User: The target is a dirigent protein from Pentapetalae.

Target sequence: MHDWETGANVTAIPIAGLPKKPWAVGRFATIIDIDDALPETIVRNSAQIGRAQGIYVNSALDGSDLHFLMSVVFTNKQYNGSSLEIQGADRVFNKYREVSVVSGTGMFRPVSPGYAILEPVYLDLPVSNAIIRWNVTVLHY

Starting minibinder: SEPFMRTRVYLSRAREGRDPQGRPVLTLRLYMLLFLVTDDEEPEVEDRMHAILERIVAADEAAE

Here is the predicted structure of the unmutated complex.
Amino acid sequence: MHDWETGANVTAIPIAGLPKKPWAVGRFATIIDIDDALPETIVRNSAQIGRAQGIYVNSALDGSDLHFLMSVVFTNKQYNGSSLEIQGADRVFNKYREVSVVSGTGMFRPVSPGYAILEPVYLDLPVSNAIIRWNVTVLHY
Amino acid sequence: SEPFMRTRVYLSRAREGRDPQGRPVLTLRLYMLLFLVTDDEEPEVEDRMHAILERIVAADEAAE
Repeated sequence: MHDWETGANVTAIPIAGLPKKPWAVGRFATIIDIDDALPETIVRNSAQIGRAQGIYVNSALDGSDLHFLMSVVFTNKQYNGSSLEIQGADRVFNKYREVSVVSGTGMFRPVSPGYAILEPVYLDLPVSNAIIRWNVTVLHY
Repeated sequence: SEPFMRTRVYLSRAREGRDPQGRPVLTLRLYMLLFLVTDDEEPEVEDRMHAILERIVAADEAAE
């Protein structure tokens, strides 16, 4: 896993899309591969507690919907080696969306699914910039 | 160069508690940043997006 923090080899890259079309995140059939460090806090240089890894797919013919298939894998002291497995579709421009936490591993066994509520808390539609807040709830025995 | 989508994910809170049925739960709050950039503009756009994030997180925490 290299080149996450540089130019075109960043931690979120298109890996598939429509033939003879740019593979933009807002275009049907674009698949983006993701491997992002997960900092402990919103401070950019804070210690990493894990990684968010997986894909999202534009699965809407009009381009308005992203489907996530992602793992949040922890490397911090409390949850090291455990993961949360997330799946669901988000209509990027709607007020609230829900996706599933379909399973967990390690300390998040047994598999009782949770959920995540997604809210777009910042949208700059002309430039396709957004901030999505996730409130995740999982059963944690 | 061609624009690409950058994603950043930040954890802001992890809390153990119970749901309304008394079951033990973990709650997490994450912020996912999505921004479209070219290589040349990425540092400036990321800095702007992070500054916006900081304001949002501060407002969210004040509302709690």

Reply: All structures and binding effects discussed here are model predictions, so experiments might show something different.

User: What does R29Q+L36Y do to the binder?

Reply: It scores above the starting design and becomes the current lead. Q29 keeps the hydrogen bond to target N135 without placing a positive charge beside target R133, which may relieve repulsion. Y36 retains a backbone bond to target N129 but loses contact with S128. Neither substitution can be credited alone.

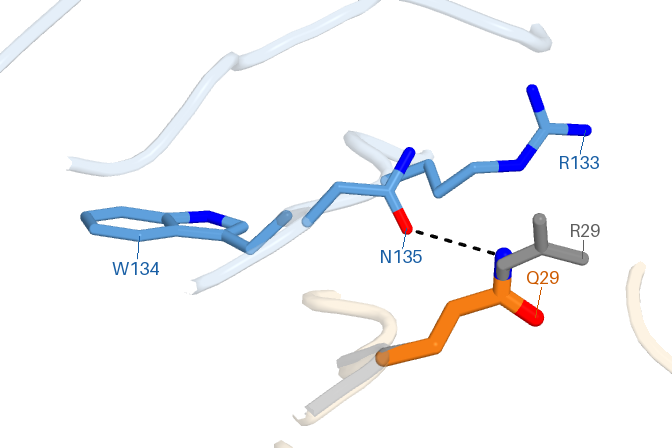
R29Q near target R133, W134 and N135, with the old side chain gray, the new one orange and target residues blue. Dashes in these pictures mark polar contacts in a single prediction; the discussion ignores those that don't recur across predictions.

User: What about L26N+L30Q+D60V?

Reply: This variant scores below the current lead. N26 keeps its backbone bond to target V138 but gives up leucine's side-chain contacts with F108, V138 and H140. Q30 still lies against target W134, while V60 cannot form the salt bridge to target R133. Both the lost nonpolar contact and the lost charge pair could matter.

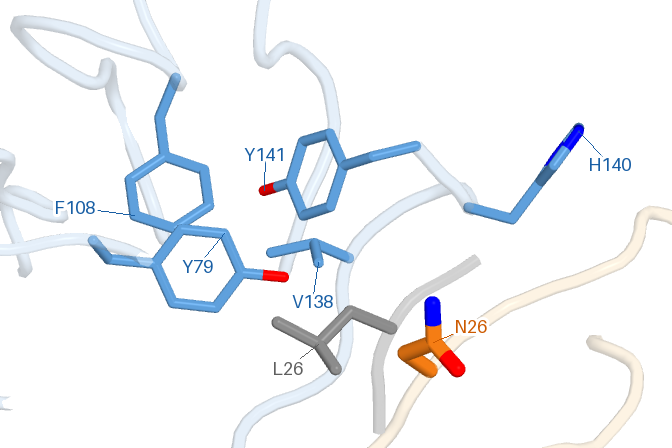
L26N beside target F108, V138 and H140.

User: And L26I+I52V+L53V?

Reply: The combination is computed to be unfavorable. I26 stays hydrophobic, trading side-chain contact with target V138 for Y79. In the binder's helix, V52 keeps its partners, but the shorter V53 no longer reaches target I42, suggesting that length matters there.

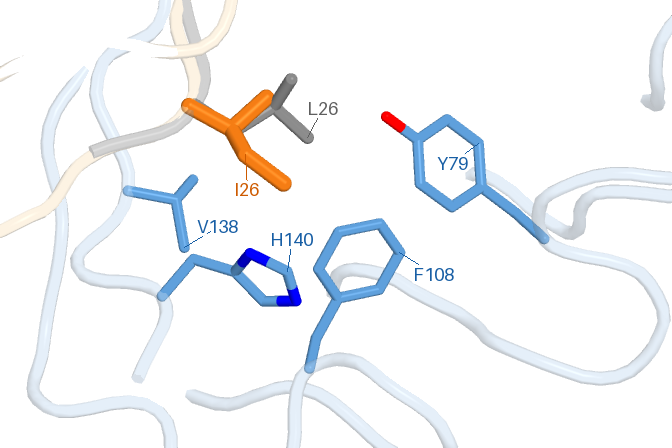
L26I among target Y79, F108, V138 and H140.

User: How does Y36W+E46L fare?

Reply: It scores below the current lead. W36 adds contacts with target V25 and S128, and L46 settles against target R44. However, binder Y10 loses R44 and binder L11 loses its backbone bond to target P39, so the added bulk may disturb the first strand.

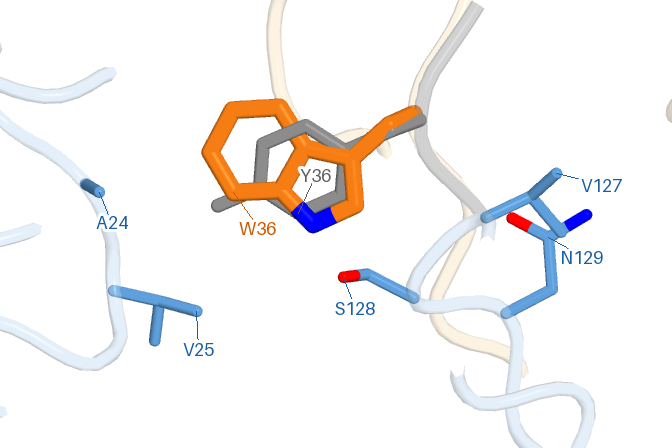
Y36W near target V25, S128 and N129.

User: What happens with L26Q+L28I+I56L?

Reply: The result is computed to be unfavorable. Q26 loses target F108 and H140, as asparagine did, consistent with a site that prefers a nonpolar side chain. I28 preserves the backbone bond to target V136, and L56 adds contact with target I131.

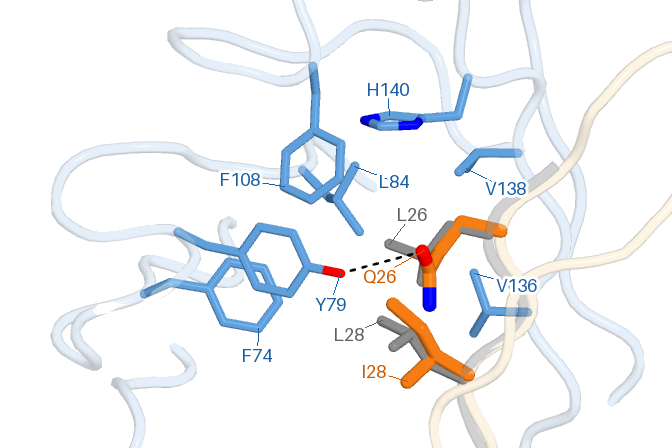
L26Q+L28I with target F108, V136, V138 and H140.

User: What about T7H+M32F+L34Y?

Reply: This variant scores above the current lead and replaces it. H7 keeps a hydrogen bond to target D36, adds a backbone bond to T11, and rests its ring against A12, I34 and Y56. F32 exchanges target Y56 for M70 while keeping W134, and Y34 reaches target Y56 and I132. The rings plausibly fill this largely nonpolar surface better.

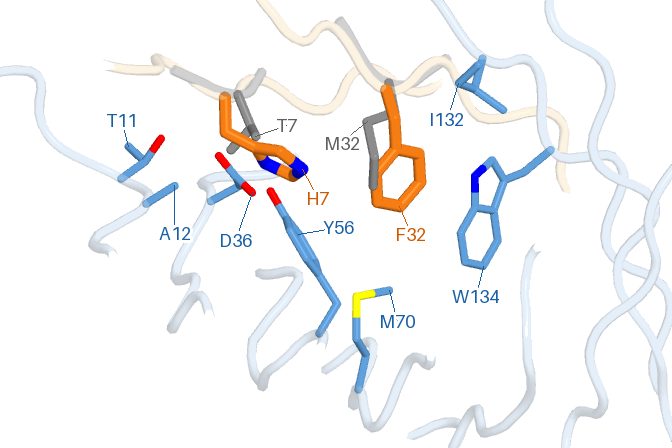
T7H+M32F near target T11, D36, Y56, M70 and W134.

User: How about F4Y+Y10H+L11I?

Reply: Together they score below the current lead. Y4 gains contact with target D3, but H10 only grazes target P39 and I42 and loses R44, all of which tyrosine covered. I11 loses target L38 and the backbone bond to I42. The first strand's hold on this target loop appears to loosen.

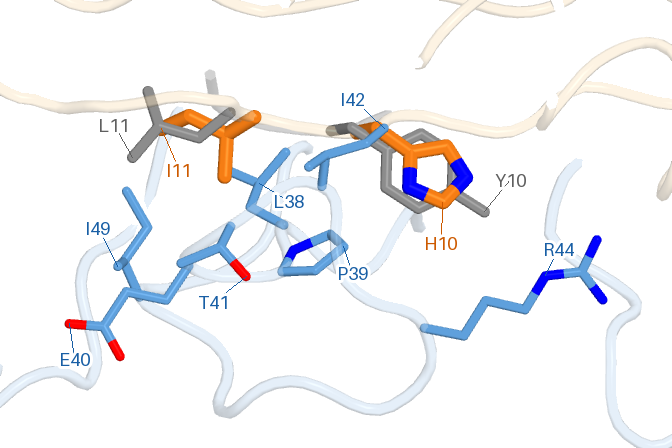
L11I and Y10H beside target L38, P39, I42 and R44.

User: And R8T+E46Y+D60G?

Reply: That set is computed to be unfavorable. T8 touches target A8 but drops arginine's hydrogen bonds to N9 and T11. G60 removes the salt bridge to target R133. Y46 meets target R44 while binder Y10 loses it, echoing the variant with L46.

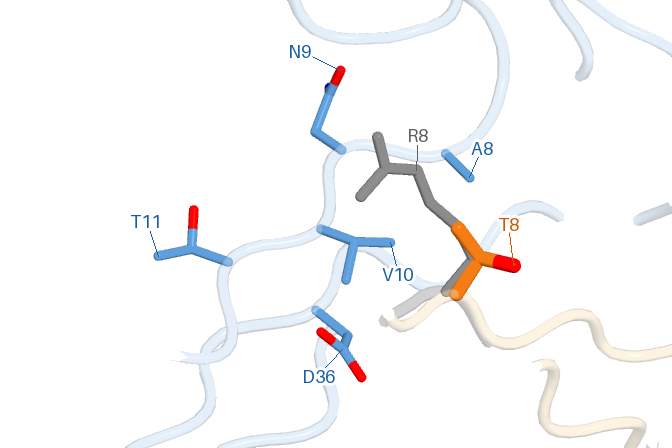
R8T near target A8, N9 and T11.

User: What does L28N+V57L do?

Reply: It scores far below the current lead. N28 keeps the backbone bond to target V136 and L57 still touches target I42, so their direct contacts do not explain the drop, though binder H7, Y10 and L11 each lose a contact. One possibility is that a polar amide sits poorly near target F74, L84 and V136.

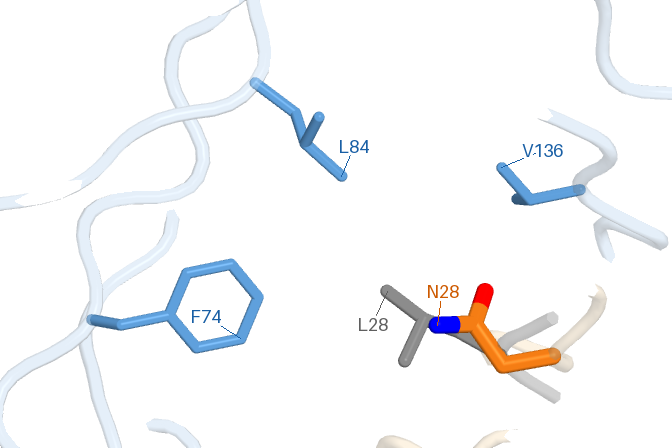
L28N with target F74, L84 and V136.

User: What about Q29R+F32M+Y34F?

Reply: It scores about level with the current lead, which stays. R29 brings back the like charge near target R133, while M32 and F34 keep their predecessors' contacts. Unless effects cancel, Q29, F32 and the Y34 hydroxyl are dispensable, hinting that the earlier gains owe more to Y36, H7 or the ring at 34.

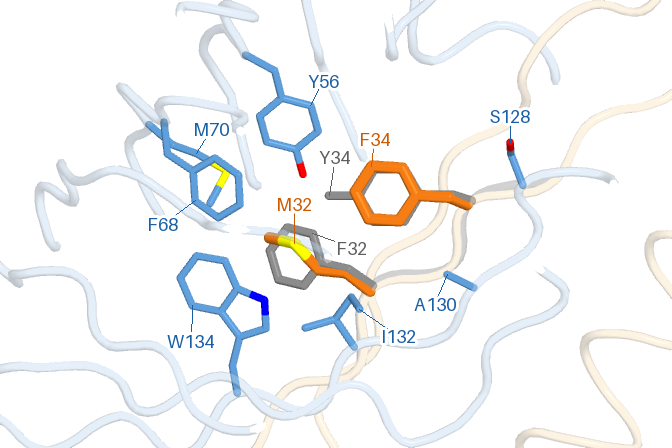
F32M+Y34F among target Y56, M70, I132 and W134.

User: How does V25P+L28K+F32Y fare?

Reply: It is computed to be strongly unfavorable. P25 loses target T137 and L139, and neighboring binder P24 loses its backbone bond to target H140, as might follow from proline distorting a strand. K28 keeps its backbone bond but puts a charge in nonpolar surroundings. Y32 gains a hydrogen bond to target D36 and leaves M70.

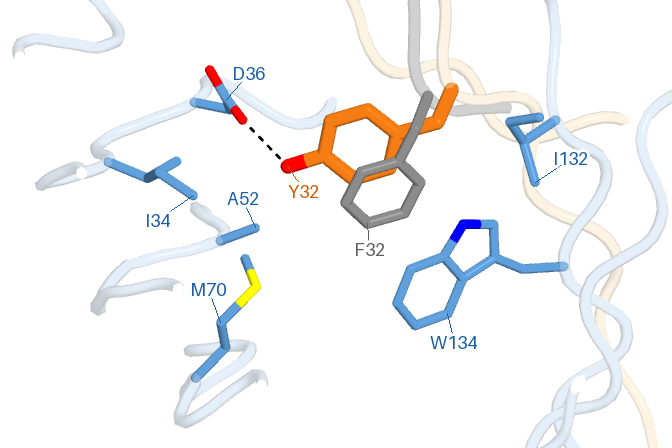
F32Y near target D36, M70 and W134.

User: And H7D+D39R+H50Y?

Reply: This variant scores below the current lead. D7 hydrogen-bonds to target T11, but gives up the ring's contacts and sets a negative charge beside target D36, a likely penalty. R39 remains peripheral, and Y50 adds contact with target I42.

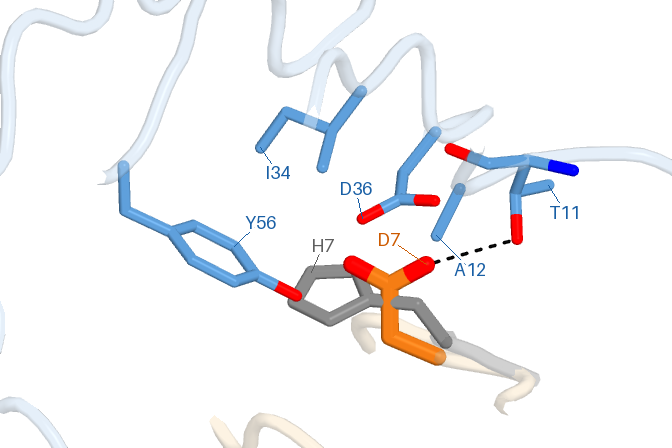
H7D beside target T11, I34, D36 and Y56.

User: What happens with P24D+L53V+E54R?

Reply: The variant falls far below the current lead. D24 keeps the backbone bond to target H140 but loses proline's snug contact with H140 and Y141. V53 again falls short of target I42, and R54 touching that residue apparently does not compensate.

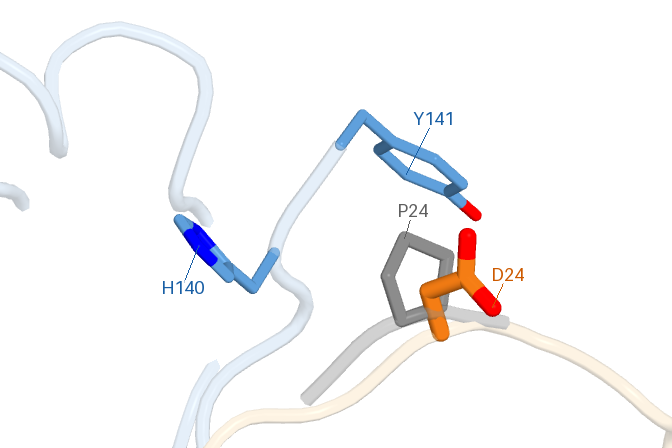
P24D next to target H140 and Y141.

User: What about L11F+L53Y?

Reply: The pair is computed to be unfavorable. F11 loses target L38 and E40, and its backbone bond shifts from I42 to P39. Y53 keeps target I42 but loses I131, whereas leucine spans both. These sites may suit leucine's shape better than a ring.

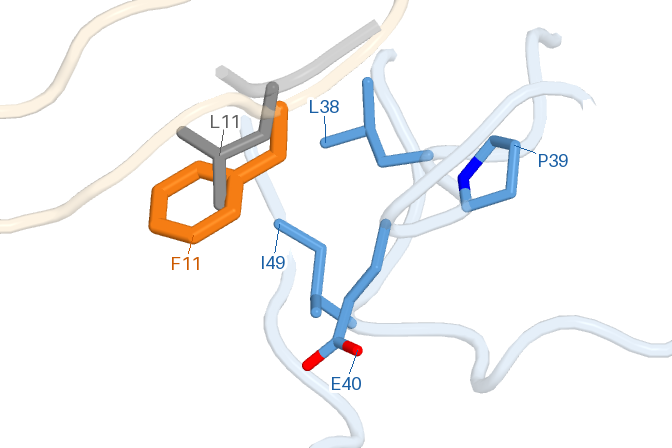
L11F among target L38, P39, E40 and I49.

User: How about V9A+V25R?

Reply: It scores above the current lead and takes over. Each position actually loses a partner: A9 keeps target D36 but not L38, and R25 keeps target T137 and L139 but not V138. Elsewhere, binder L11 gains a backbone bond to target P39, and binder F32 reaches target A52. The smaller alanine may let the strands settle closer, although its effect is not isolated.

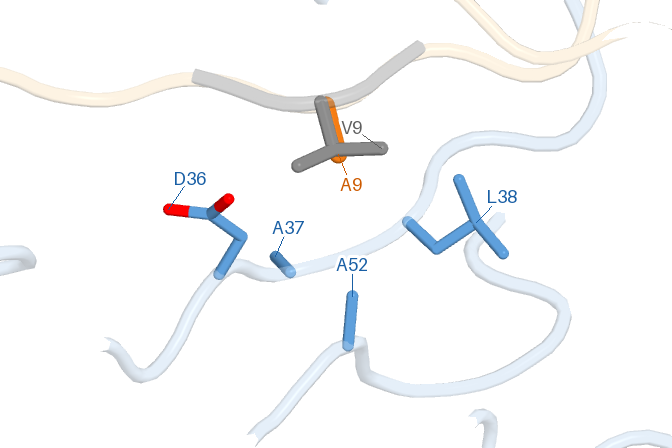
V9A near target D36, L38 and A52.

User: And T27S+F35A?

Reply: This pair scores below the current lead. S27 only brushes target T137, A35 hardly reaches target N129, and binder Q29 loses its hydrogen bond to target N135. Trimming these side chains probably leaves the paired strands less well supported.

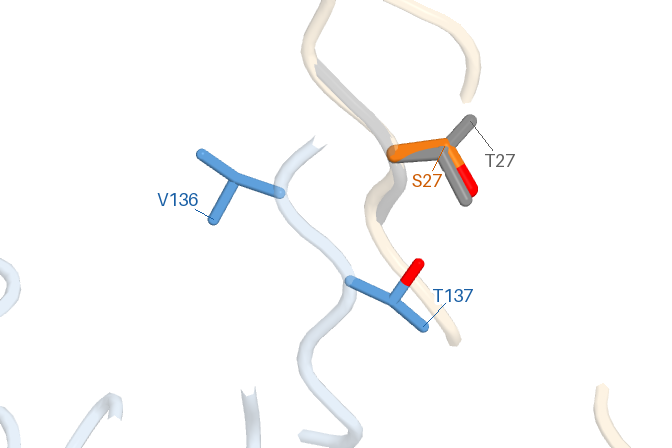
T27S beside target V136 and T137.

User: What does F4Y+Y34F do?

Reply: It is computed to be roughly neutral, so the current lead stays. Y4 loses target W4, and F34 trades target Y56 and I132 for V25 while keeping its backbone bond to A130. Again, the hydroxyl at 34 seems optional.

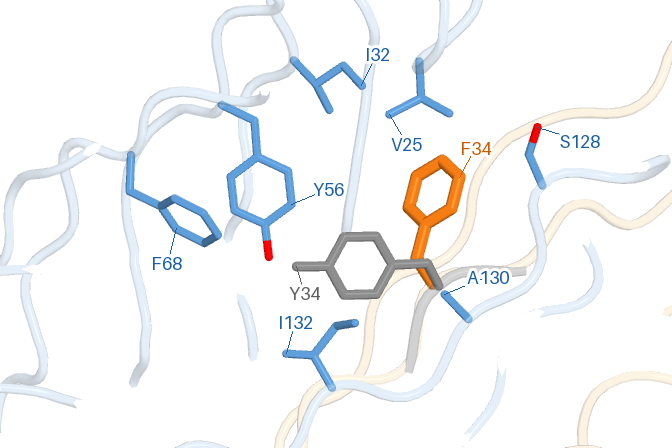
Y34F near target V25, Y56, A130 and I132.

User: Which design comes out best, and what does this target want?

Reply: The best carries T7H+V9A+V25R+R29Q+M32F+L34Y+L36Y. It scores far above the start, with a confidently predicted interface.

Final sequence: SEPFMRHRAYLSRAREGRDPQGRPRLTLQLYFLYFYVTDDEEPEVEDRMHAILERIVAADEAAE

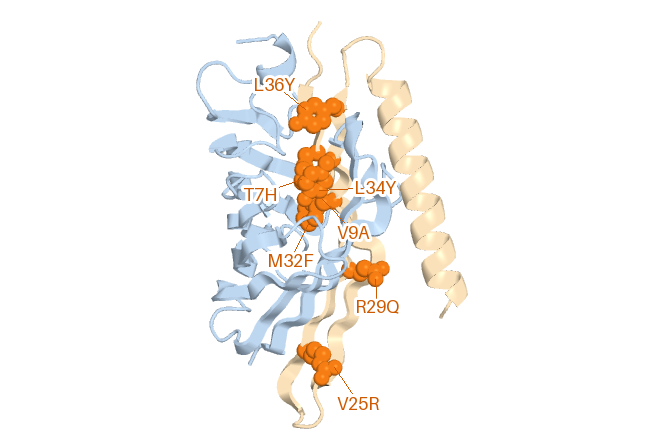
The final complex, with the target pale blue, the binder pale orange and side chains that differ from the start as orange spheres.

The predictions favor a binder strand whose even positions from 24 to 36 pair by backbone hydrogen bonds with the target between H140 and N129. Since substitutions came in groups, individual preferences are inferences. Along that strand, they point to proline at 24, leucine at 26 and 28, phenylalanine or methionine at 32, an aromatic ring at 34 and tyrosine at 36, with T27 and F35 left untrimmed.

On the binder's first strand, the predictions favor histidine at 7 by target D36 and Y56, arginine at 8 by target T11, and Y10 and L11 against the target loop around I42. Alanine at 9 fares well together with arginine at 25. The helix appears best with leucine at 53 spanning target I42 and I131, and aspartate at 60 pairing with target R133.

At these binder positions, they argue against polar or charged side chains at 24, 26 and 28, proline at 25, a negative charge at 7, rings at 11 and 53, and bulky groups at 46 that may displace Y10 from target R44.